Engineer: The target is a peptidoglycan-binding domain-containing protein from Streptomyces.

Target sequence: MSAESFGTLATNNLGLTERQAKDVQLWLRWNYEYTGSIDGLLGTNSWKAMQRHLAARWGYNDSIDGIVGTNTIKALQRMLRGHGYNGPIDGIAGDGTRAAFAKFADVHG

Starting binder: QLTPEELFKEYKKEIKKLKKKGSVKDAEKALDKYVKLMKKAGASPKIFKEAQKIYFEVLDEIKAR

Predicted structure:
Amino acid sequence: MSAESFGTLATNNLGLTERQAKDVQLWLRWNYEYTGSIDGLLGTNSWKAMQRHLAARWGYNDSIDGIVGTNTIKALQRMLRGHGYNGPIDGIAGDGTRAAFAKFADVHG
Amino acid sequence: QLTPEELFKEYKKEIKKLKKKGSVKDAEKALDKYVKLMKKAGASPKIFKEAQKIYFEVLDEIKAR
């Protein structure tokens, strides 16, 4: 077994299609130092880059660890207010959060 | 110094040549190059979205060969 065959264990697209996730990954590559594959699978490195964005612009003040936890989702929801999210900033990625994230992916912020 | 629109025009010319003769890696390098240049020139987000659209269209053509 090659060491390079090991995949990302904690991927979370939050409902994005493969193409939408690839679009987000390219945006993260150009703006927030994403160095991973453009594979449409938002893993730890994708979420670290997203956390850098959320820290720079959306009030995320926790670890850049790639873990999609409550504080990451709260910051994401603040960003998604600009993309049609009307729900609470509660850190729960429900249907409203997922729908707005798809709109973000279609525009790139 | 080239404007974002002029850089995008050059990008389209370069990447479209790869449909016939080029690799996925060549297309990625072209996108990386022109994204860097267009960012430096102050390009708006709309141009990057269009650049990505063309990139994936070219990739589809390369994979179809």

All structures and outcomes here are predictions; no binder has been made or assayed.

The first step is Q52->R/F56->L/L59->E, in binder helix 3. Q52 touches target L26, F56 lies against target R19, K22 and L26, and L59 has no steady partner. What happens?

Analyst: Predicted affinity increases greatly, and this becomes the parent sequence. R52 forms a salt bridge with target D23, hydrogen-bonds to H108 and rests against L26, W27 and W30. L56 keeps the old contacts and adds target D23, while E59 pairs with target K22. Complementary charges probably help, though the mutations' contributions cannot be separated here.

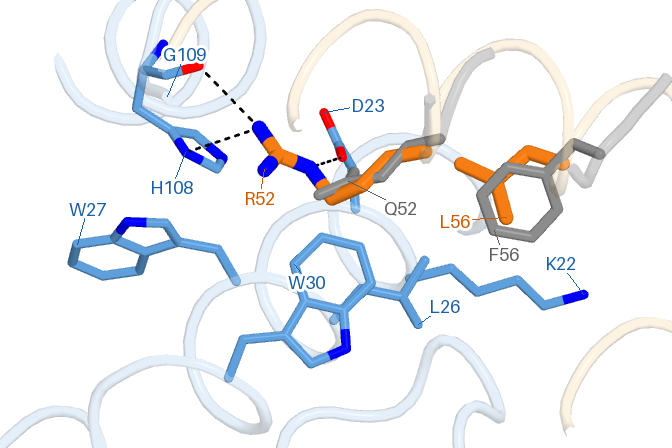
Q52->R/F56->L near target K22, D23, L26 and H108, with old side chains gray, new ones orange and target residues blue. The close-ups each come from a single predicted structure, whose polar contacts are dashed; a bond that most other predictions lack is treated as absent in the text.

Engineer: What about E28->N/Y55->F/E59->Q? The glutamates pair with target R29 and K22, and Y55 touches target L26.

Analyst: The predicted effect is strongly negative, so the parent sequence stays. No reliable binding arrangement emerges. Neutralizing both acids is a plausible cause, though losing the tyrosine hydroxyl may also matter.

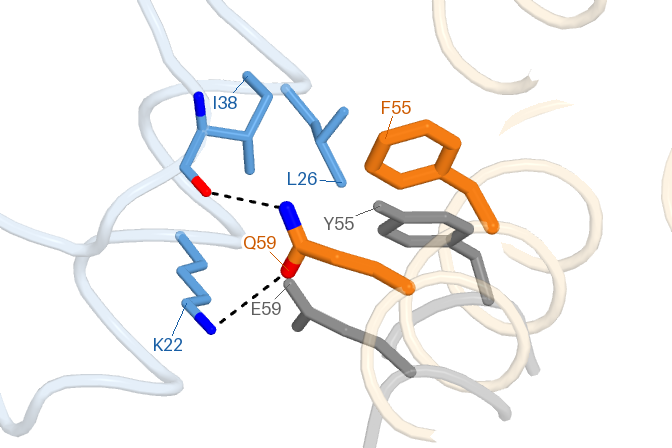
E59->Q/Y55->F with target K22, L26 and I38.

Engineer: And E57->D, in helix 3, where the glutamate makes no lasting target contact?

Analyst: Predicted affinity increases, and the mutation is kept. D57 forms a salt bridge with target R19; the shorter side chain may position the same charge better.

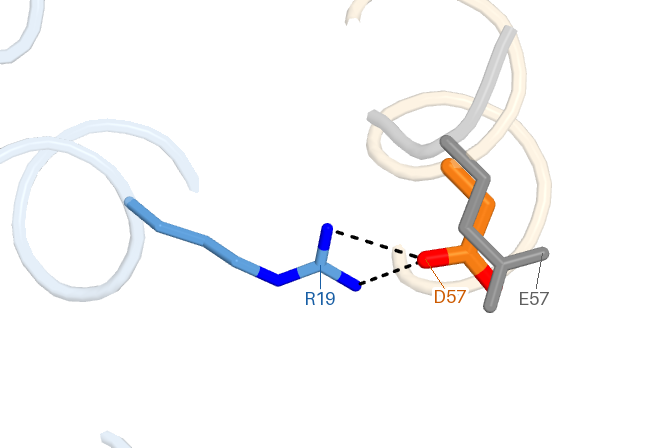
E57->D with target R19.

Engineer: R52->M replaces the arginine that engages target D23, L26, W27 and H108. How does it fare?

Analyst: Predicted affinity decreases sharply, and R52 stays. The binder cannot be placed with confidence. Methionine is long but uncharged, which suggests that the arginine's polar tip matters.

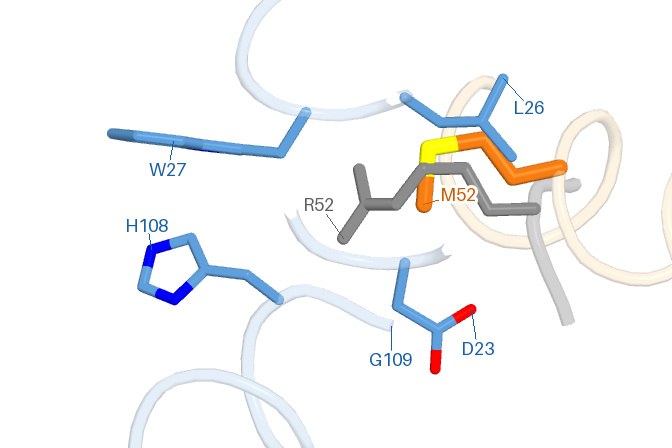
R52->M among target D23, L26, W27 and H108.

Engineer: Next is L31->V/V35->A, in binder helix 2. L31 touches target L26, and V35 touches target W30.

Analyst: The predicted effect is positive, giving a new parent sequence. Both smaller residues contact target W30, and binder F48 now does too, while binder L56 loses target L26. Trimming these side chains may let the helices settle around the tryptophan.

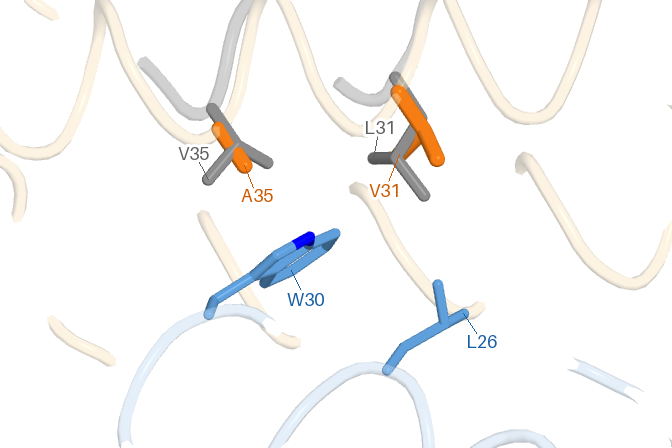
L31->V/V35->A beside target L26 and W30.

Engineer: Binder D32, in helix 2, pairs with target R29 and hydrogen-bonds to W30. What does D32->W do?

Analyst: It brings a large decrease in predicted affinity and is dropped. The new ring lies against target L26, R29 and W30, but that packing apparently cannot replace the aspartate's polar bonds.

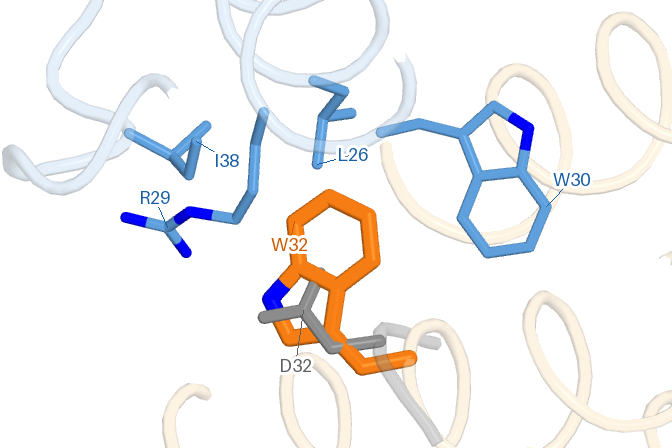
D32->W near target L26, R29, W30 and I38.

Engineer: And A35->G/K39->R, on the same helix? A35 rests against target W30, and K39 hydrogen-bonds to that residue's backbone.

Analyst: The predicted effect is strongly negative; neither is kept. R39 preserves the backbone bond, but G35 only grazes W30. Binder D32 loses its bond to W30, and binder E28 its salt bridge to target R29. Glycine may remove too much packing or loosen the helix, though the arginine could contribute.

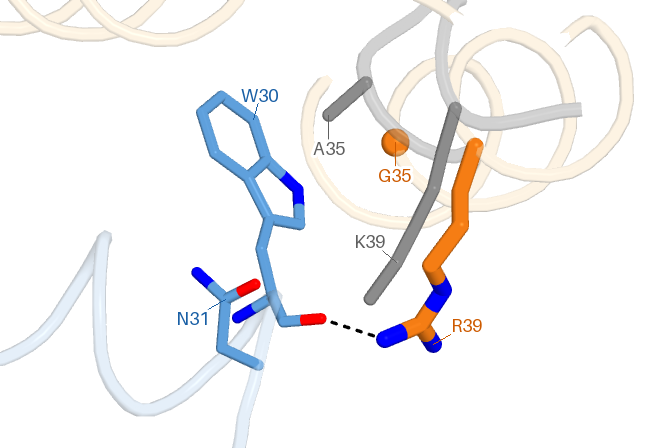
A35->G/K39->R beside target W30 and N31.

Engineer: F48->V changes a helix 3 residue that sits against target W30. The result?

Analyst: Predicted affinity decreases substantially, so F48 remains. Valine still touches W30, but binder P45 loses target G109. The larger aromatic side chain probably covers the tryptophan better.

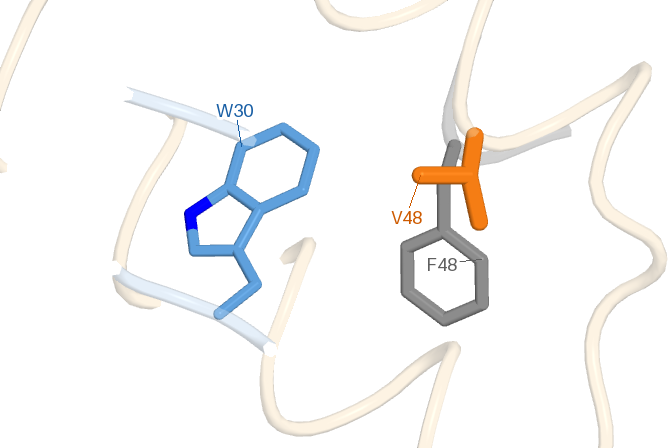
F48->V with target W30.

Engineer: Now R52->T/L56->Q. R52 contacts target D23, L26, W27, W30 and H108; L56 touches target R19, K22 and D23.

Analyst: This step has a large negative predicted effect and is discarded. T52 hydrogen-bonds to target W30 and Q56 to target D23, but the arginine's salt bridge and H108 bond disappear, as do several polar contacts from helix 2. The new bonds seem a poor exchange.

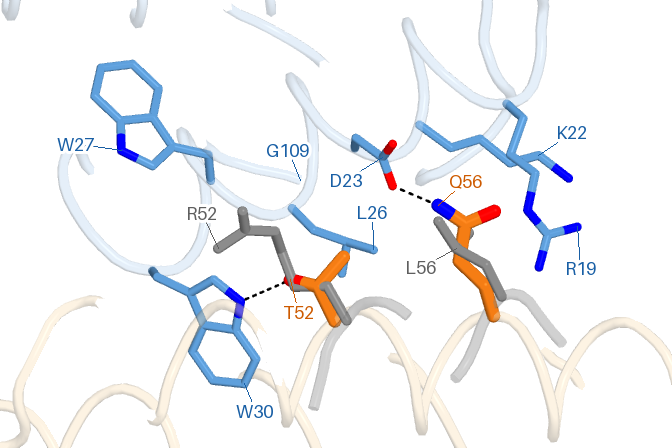
R52->T/L56->Q among target R19, D23, L26 and W30.

Engineer: What of K39->G/R52->Q/D57->N? The old residues bond to the target's W30 backbone, D23 and R19, respectively.

Analyst: Predicted affinity decreases steeply, leaving the parent sequence in place. The modelled complex is too uncertain to read contacts from. Removing these charged side chains together probably costs too many anchors.

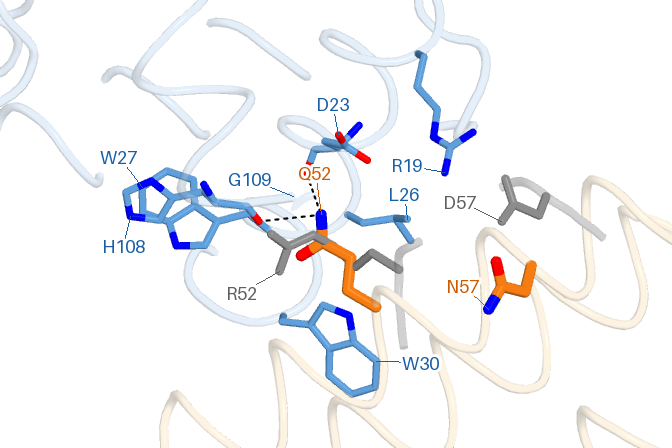
R52->Q/D57->N near target R19, D23, W30 and H108.

Engineer: How about D32->Y, replacing the aspartate that bonds to target R29 and W30?

Analyst: The predicted effect is strongly negative, and D32 stays. Tyrosine touches both target residues without the salt bridge or hydrogen bond. As with tryptophan, a ring seems to suit this spot less than a small acid.

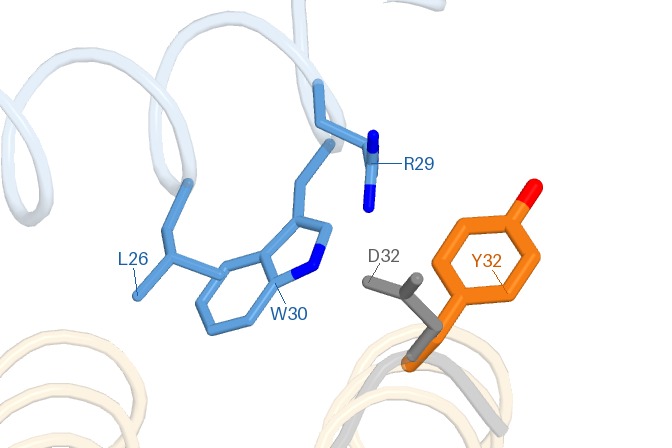
D32->Y beside target L26, R29 and W30.

Engineer: Binder E59 lies along target K22 and pairs with its charge. What follows from E59->F?

Analyst: A large decrease in predicted affinity, so it is not kept. F59 merely brushes target I38, and binder D60 switches its salt bridge from target R19 to K22. That suggests this basic patch is better served with both acids present.

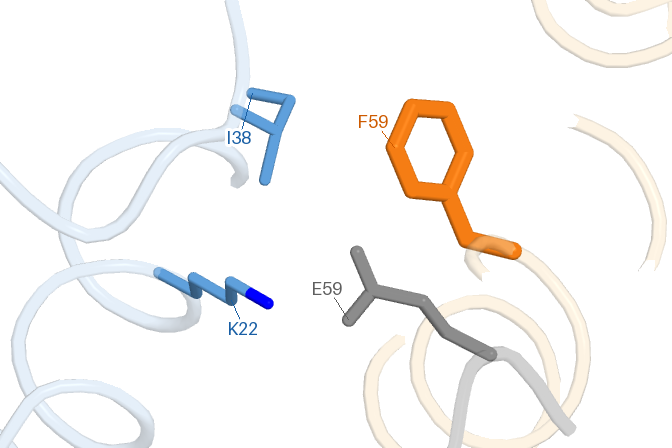
E59->F with target K22 and I38.

Engineer: And L56->Y, where leucine nestles against target R19, K22 and D23?

Analyst: Predicted affinity decreases greatly, and L56 remains. There is no dependable pose, so contacts cannot explain it. Tyrosine may crowd the site, although the starting binder accommodates phenylalanine there.

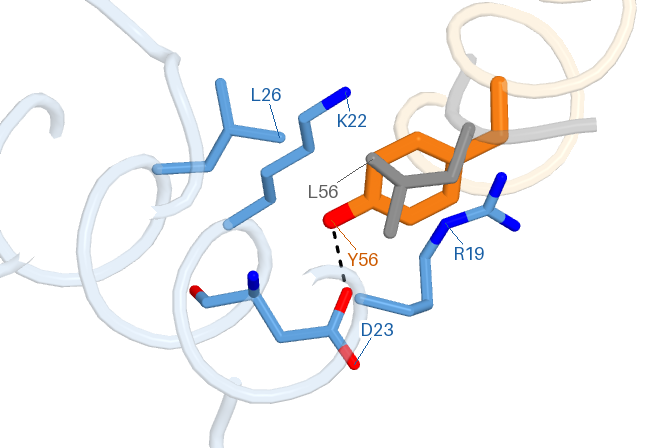
L56->Y among target R19, K22, D23 and L26.

Engineer: Next, V31->I/R52->T/D60->Q. V31 touches target W30, R52 links target D23 and H108, and D60, in helix 3, pairs with target R19.

Analyst: The predicted effect is heavily negative, and the parent sequence stands. I31 adds contact with target R29, T52 touches target L26 and hydrogen-bonds to W30, and Q60 has no stable partner. Lost salt bridges to D23 and R19 are likely contributors.

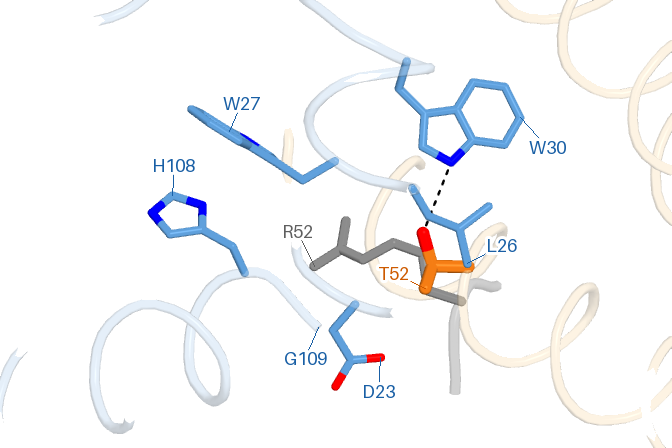
R52->T near target D23, L26, W30 and H108.

Engineer: What about K49->R/L56->Q/E59->R? K49, in helix 3, bonds to the target's D106 backbone and touches V107. L56 meets target R19, K22 and D23, and E59 pairs with K22.

Analyst: Predicted affinity decreases sharply; none is carried forward. The binder's placement is uncertain. R59 might repel target K22, but this step does not isolate that mutation.

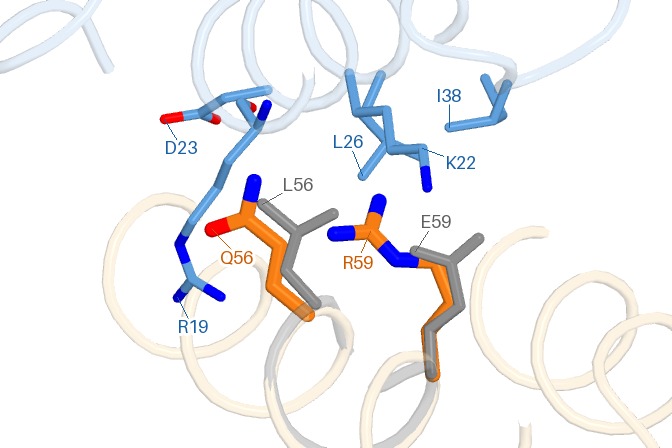
L56->Q/E59->R overlaid on the parent sequence's pose, with target R19, K22 and D23.

Engineer: And D32->Q/R52->T/D60->T? The old residues form salt bridges with target R29, D23 and R19, respectively.

Analyst: The predicted effect is large and negative, so these are dropped. Q32 only skims target R29 and T35, T52 meets target L26 and bonds to W30, and T60 makes no steady contact. Neutral polar groups apparently cannot stand in for this set of charges.

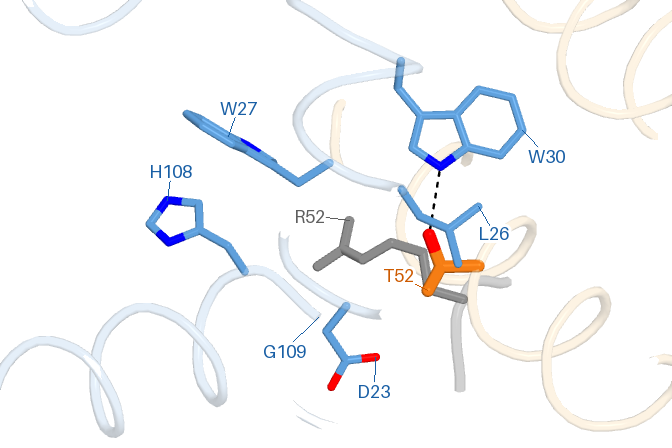
R52->T with target D23, L26, W27 and W30.

Engineer: How does E28->D/A35->G/R52->H fare? E28, in helix 2, pairs with target R29 and touches I38. A35 meets target W30, and R52 links target D23 and H108.

Analyst: Predicted affinity decreases greatly, and the parent sequence is unchanged. D28 and G35 hardly reach their partners. H52 lies against target L26, W27, W30 and G109 but lacks the bonds to D23 and H108. Shorter reach may be the shared problem.

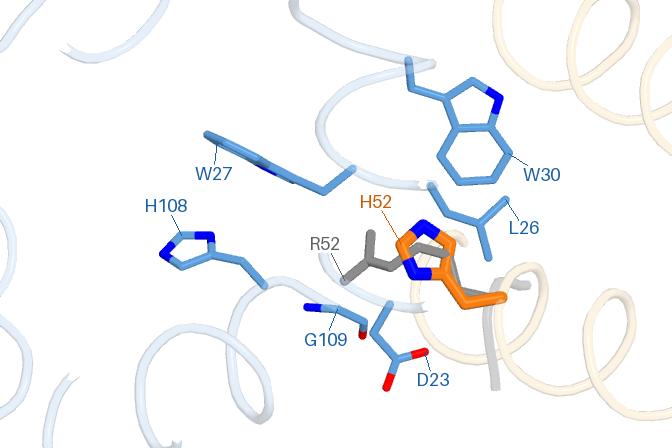
R52->H among target D23, W27, W30, H108 and G109.

Engineer: Which design is best overall?

Analyst: The one carrying L31->V/V35->A/Q52->R/F56->L/E57->D/L59->E, with predicted affinity far above the start and a confidently modelled interface.

Final binder: QLTPEELFKEYKKEIKKLKKKGSVKDAEKAVDKYAKLMKKAGASPKIFKEARKIYLDVEDEIKAR

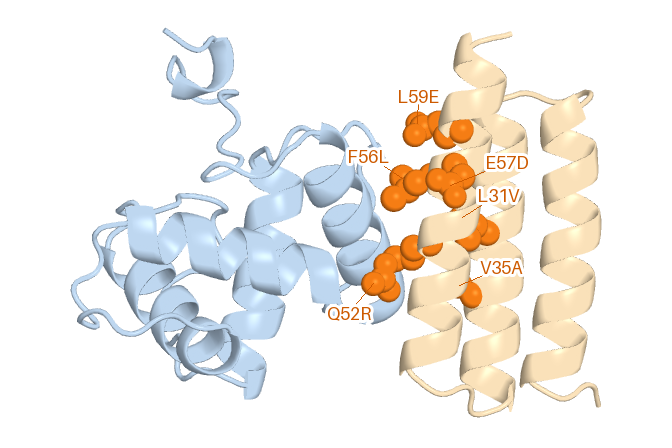
The final complex, target pale blue and binder pale orange, with side chains that differ from the start as orange spheres.

Engineer: What does this target want from a binder?

Analyst: The predictions favor arginine at binder position 52, lying across target L26, W27 and W30 while bonding to D23 and the H108 backbone. Around target W30, they favor small nonpolar residues at binder positions 31 and 35, supported as a pair, and phenylalanine at 48. Binder K39 adds a backbone hydrogen bond, and Y55 and L56 extend the packing.

They also favor acids facing the target's basic residues: binder E28 and D32 toward R29, D57 and D60 toward R19, and E59 toward K22.

Single mutations argue against methionine at 52, aromatics at 32 or 59, valine at 48 and tyrosine at 56. Other replacements of R52, glycine at 35, and neutralizing E28, D57 or D60 also look unfavorable, but that evidence comes only from combined mutations.